User: The binder covers a target surface of strands and bordering loops, where hydrophobic side chains lie among charged ones. The target is a DUF6916 family protein from Pseudooctadecabacter sp.

Target: MSVDLAKLTAHACKPLVGTAFTVRYGDADLRLVVDNIKVFEGSDIRDRHVVIDGVDAPARQAFALTLIGPQSPELPQGMYDLSHPTLGTNGLFLGCFGKDADGMLYEIVFN

Starting binder: SDRQSPIQRALRDRRYELLAKYGIQANQIGDPELKEEYVDIMARIYDAINAEDVAEFRRLIAELEAHLERVAAQ

Expert: All structures and binding outcomes here are computed, not measured. Mutations are in the binder, and each mutant is compared with the current lead, initially this starting sequence.

User: Y46, in binder helix 2, packs against target Q77, F93, G95 and E107 and hydrogen-bonds to E107. Describe how Y46A binds.

Expert: It is predicted to bind far more weakly. Alanine touches only target F97, probably leaving a gap where the ring sat.

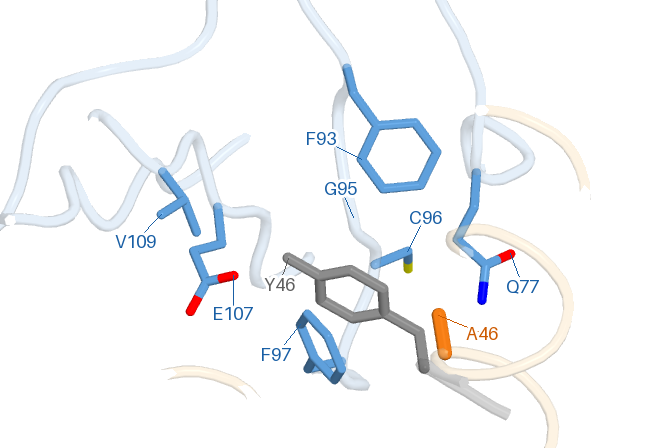
Y46A near target Q77, F93 and E107, with the old side chain gray, the new one orange and target residues blue. In every panel, a dashed line is a polar contact in that particular model; the text counts only contacts that most of the models share.

User: Y16, in helix 1, contacts target K38, F40 and V109 and hydrogen-bonds to E107. True or false: Y16H weakens binding.

Expert: False; predicted binding is about the same, so the lead stays. Histidine keeps F40 and V109, suggesting a smaller ring suffices.

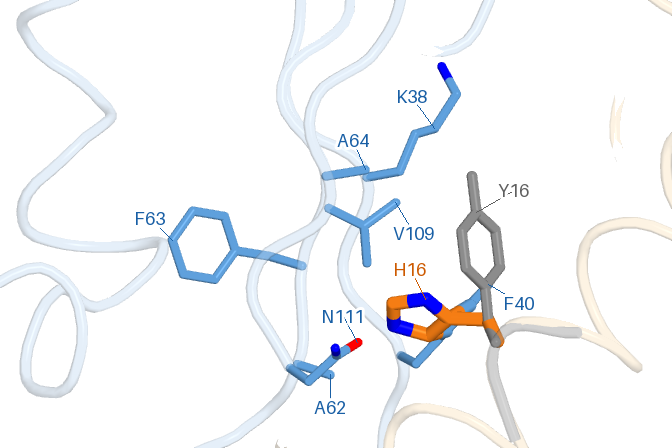
Y16H beside target K38, F40 and V109.

User: Does Y16R reduce affinity when paired with L18V, at a position without steady target contact?

Expert: Yes, predicted affinity falls. Arginine touches target F40 and salt-bridges to E107 but loses K38 and V109. A ring may fit better, though V18, still without steady contact, could contribute.

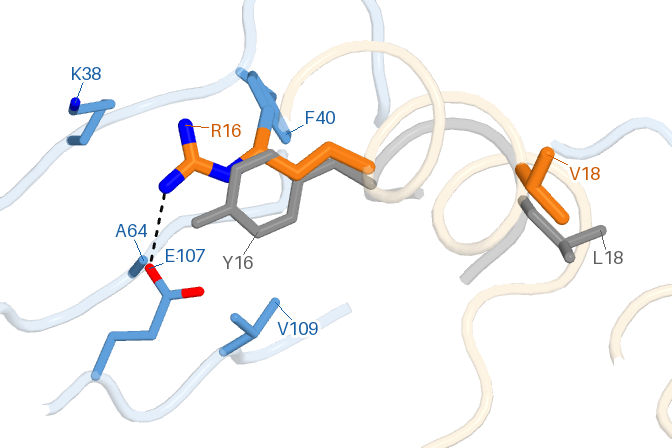
Y16R and L18V, with target K38, F40 and E107.

User: Binder K21 grazes target R48, while V39 rests on target M79 and F93. Briefly: K21S with V39A, and binding?

Expert: The pair impairs predicted binding. Serine grazes target D47. Alanine keeps both partners but may fill the space less well; neither mutation is isolated.

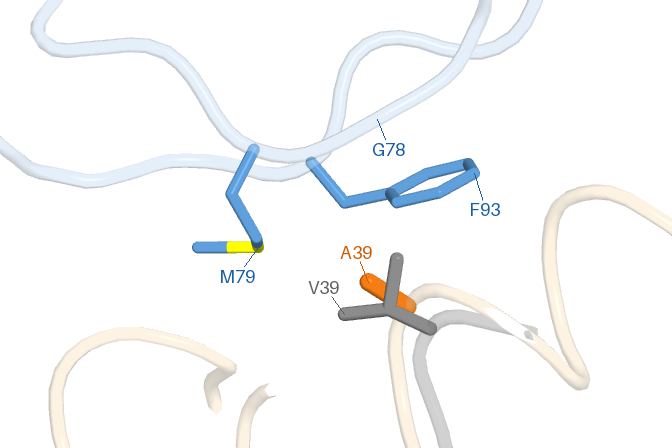
V39A beside target M79 and F93.

User: Binder A26 touches target M79; N50 touches target F97 and hydrogen-bonds to the C96 backbone. Indicate whether A26S with N50V raises, lowers or preserves binding.

Expert: It lowers predicted binding. Serine adds a hydrogen bond to the target F93 backbone, while valine keeps F97 but cannot bond to C96. Either mutation could be responsible.

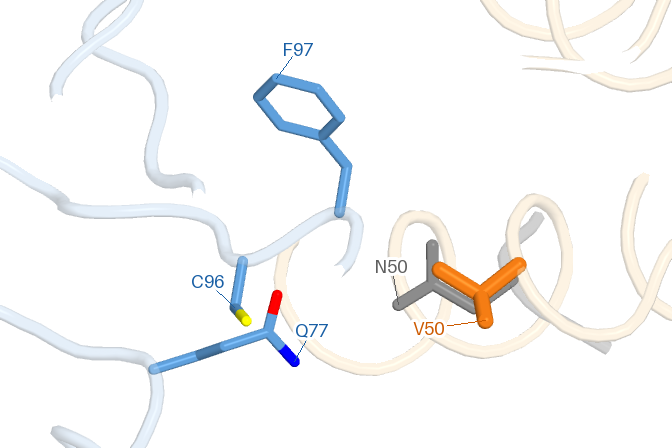
N50V near target C96 and F97.

User: Binder M42 leans on target F93. Describe how M42V with N50E binds.

Expert: More weakly than the current lead, by prediction. Valine still reaches F93, but glutamate has no steady contact. Losing target C96 and F97 there may matter, as may shortening M42.

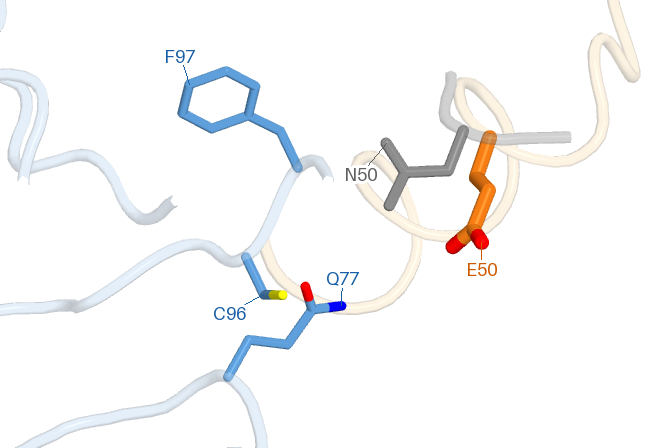
N50E near target Q77, C96 and F97.

User: Binder A20 brushes target I45, A62 and N111. True or false: A20D weakens binding.

Expert: True, it is predicted to bind less well. Aspartate hydrogen-bonds to target S43 and, through the backbone, R46, while binder Y16 stops packing against E107. Stripping water from the charge may cost more than those bonds repay.

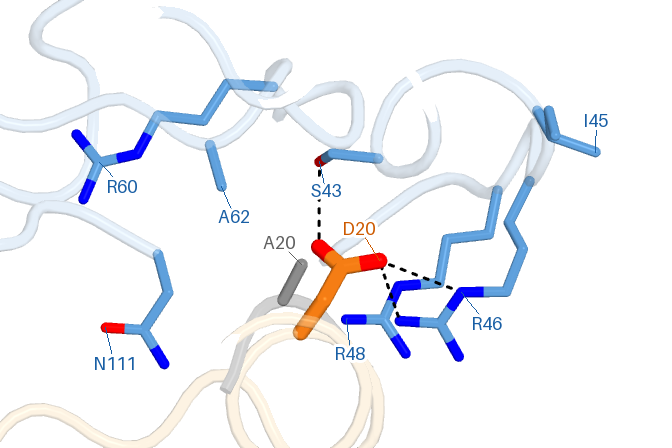
A20D among target S43, R46 and N111.

User: Binder D47 hydrogen-bonds to target Q77. Does D47Y reduce affinity?

Expert: No, predicted affinity barely changes, and the lead stands. Tyrosine lies against Q77 instead, so that hydrogen bond seems replaceable.

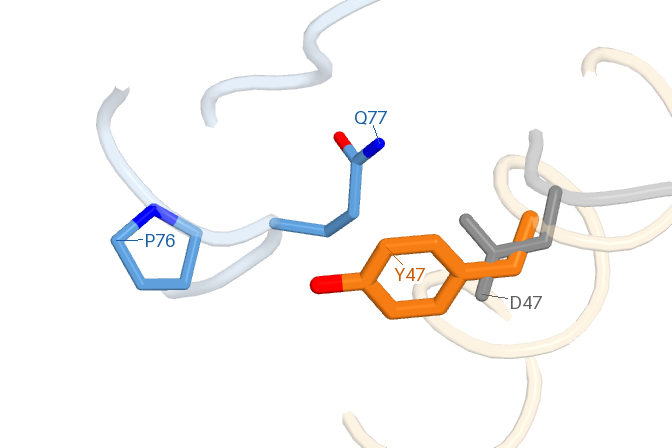
D47Y beside target P76 and Q77.

User: Binder R12 salt-bridges to target E107, and V39 sits on target M79 and F93. Briefly: R12Y with V39M?

Expert: Predicted binding suffers greatly. Tyrosine trades the bridge for contact with target F97; methionine keeps valine's partners. The lost charge pair, crowding at 39, or both could explain it.

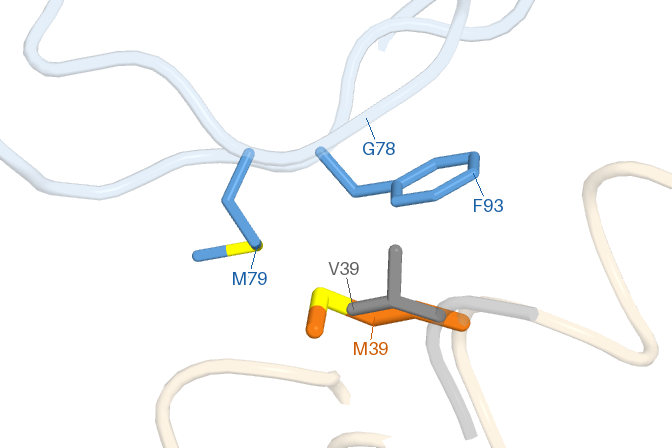
V39M beside target M79 and F93.

User: Indicate what Y46R does, replacing the ring that spans target Q77, F93, G95 and E107.

Expert: It lowers predicted binding sharply. Arginine keeps only Q77, and neighboring binder residues lose hydrogen bonds. Together with Y46A, this suggests that length cannot substitute for tyrosine's flat ring and hydroxyl.

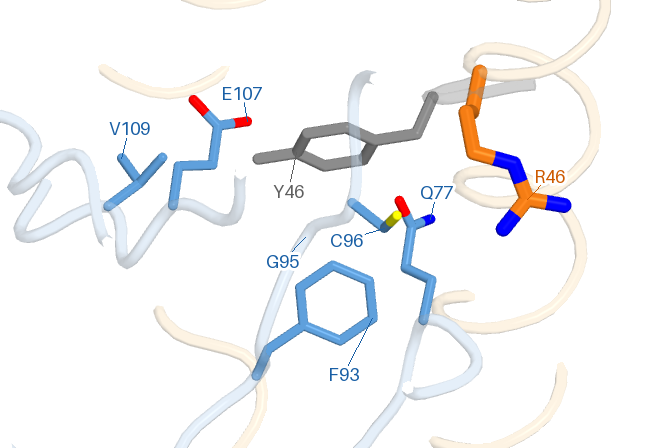
Y46R among target Q77, F93 and E107.

User: R15, in helix 1, also salt-bridges to target E107. Describe how R15M binds.

Expert: It is predicted to bind more tightly and becomes the current lead. Methionine hardly reaches E107, while binder Q4 gains a hydrogen bond to the target F97 backbone. Perhaps the bridge was redundant, since binder R12, Y16 and Y46 already engage E107.

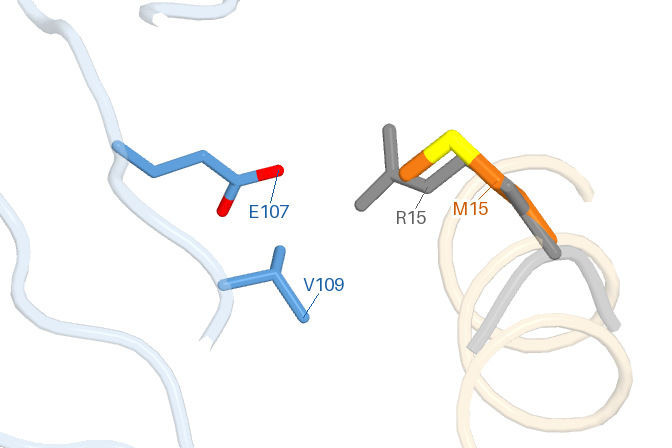
R15M near target E107 and V109.

User: Binder D2 has no steady contact; Y16 still touches target K38, F40, E107 and V109. True or false: D2Q with Y16H weakens binding.

Expert: False; predicted binding improves, and both mutations join the lead. Glutamine touches target D100, possibly helped by shedding a negative charge. Histidine packs against K38 and F40 and hydrogen-bonds to K38 and E107. Y16H alone made little difference before R15M, so the credit is uncertain.

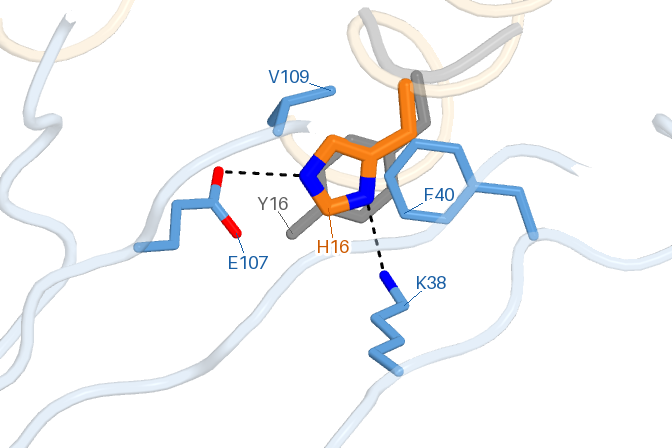
Y16H among target K38, F40 and E107.

User: Binder S1 skims target D100, and A20 lightly touches the area around target F40 and S43. Does S1R with A20S reduce affinity?

Expert: No, it leaves predicted affinity about level, and neither is kept. Arginine finds no steady partner, and serine's contacts remain faint, so the interface apparently changes little.

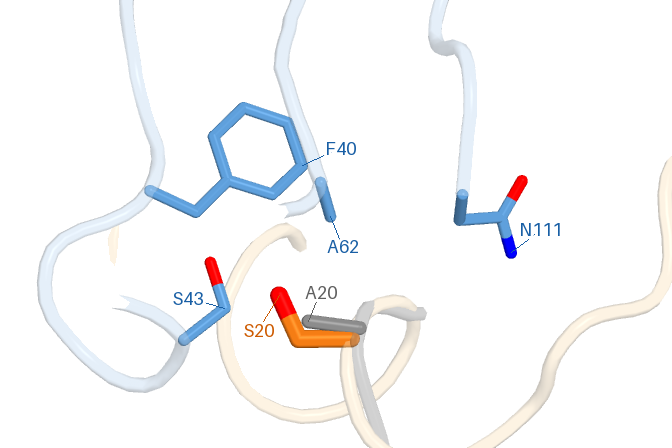
A20S near target F40, S43 and A62.

User: Binder L19 packs against target V109 and N111, with a backbone hydrogen bond to N111. Briefly: L19F and binding?

Expert: It severely impairs predicted binding. Phenylalanine adds target F40, but its own N111 bond disappears, as does the bond from binder Q25 to target R60. The ring is probably too bulky here.

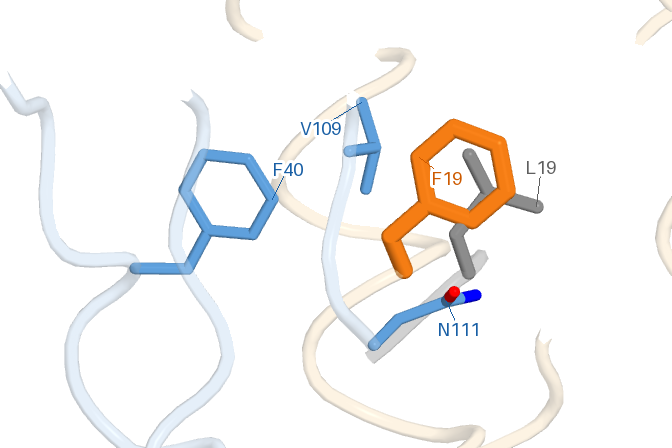
L19F among target F40, V109 and N111.

User: Binder Q4 touches target F97 and bonds to its backbone; D47 bonds to target Q77. Indicate the effect of Q4G with D47T.

Expert: The pair raises predicted binding, and this mutant becomes the lead. Both new residues make only slight contact. However, binder R3 gains target F97 and a salt bridge to D102, binder Q8 bonds to the F97 backbone, and binder R12 no longer crowds the like-charged target K38. Glycine may let the N-terminus settle differently, though threonine could contribute.

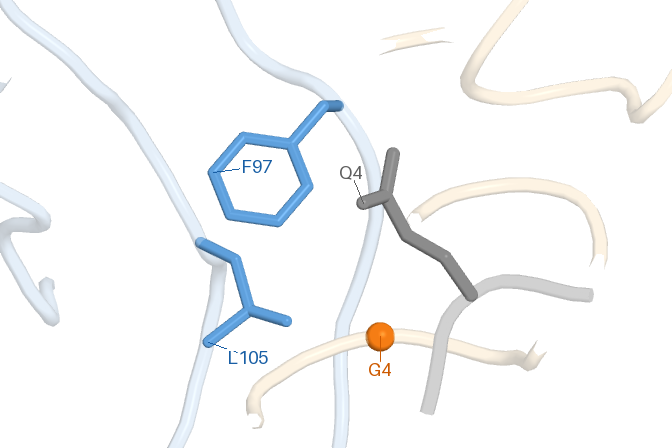
Q4G near target F97 and L105.

User: Binder G23 grazes target R46 and N111, and A43 rests against target Q77. Describe how G23L with A43S binds.

Expert: About as well as the current lead, by prediction, so neither is kept. Leucine reaches target R48 and A59, and residue 43 forms a backbone hydrogen bond with Q77. Binder Q25 loses its bond to target R60, perhaps offsetting the gains.

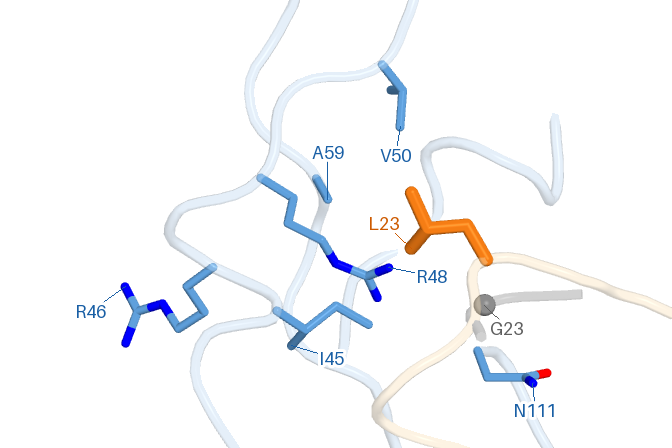
G23L near target R46, R48 and A59.

User: Which design is best overall, and what does this target want?

Expert: The best carries D2Q, Q4G, R15M, Y16H and D47T. It is predicted to bind far better than the start, with a confidently modelled interface.

Final binder: SQRGSPIQRALRDRMHELLAKYGIQANQIGDPELKEEYVDIMARIYTAINAEDVAEFRRLIAELEAHLERVAAQ

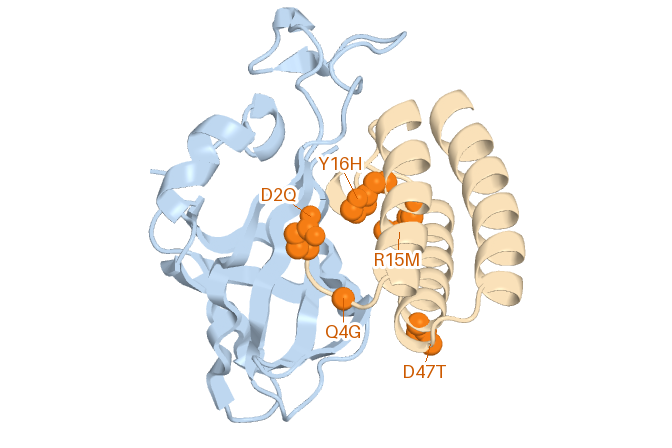
The final complex, with the target pale blue, the binder pale orange and changed side chains as orange spheres.

The predictions favor tyrosine at binder position 46, spanning target F93 and E107, leucine at 19 against target V109 and N111, and a ring at 16 beside target K38 and F40. Binder V39 and M42 supply hydrophobic cover for the target's M79 and F93 patch, R12 pairs with target E107, and N50 meets target F97, though these were only changed in pairs. Binder R3, never mutated, offers positive charge to target D35, D100 and D102. Position 47 tolerates variety, and methionine is favored over arginine at 15.

The predictions argue against alanine or arginine at 46, phenylalanine at 19 and aspartate at 20, and against assuming that an extra salt bridge or hydrogen bond will help.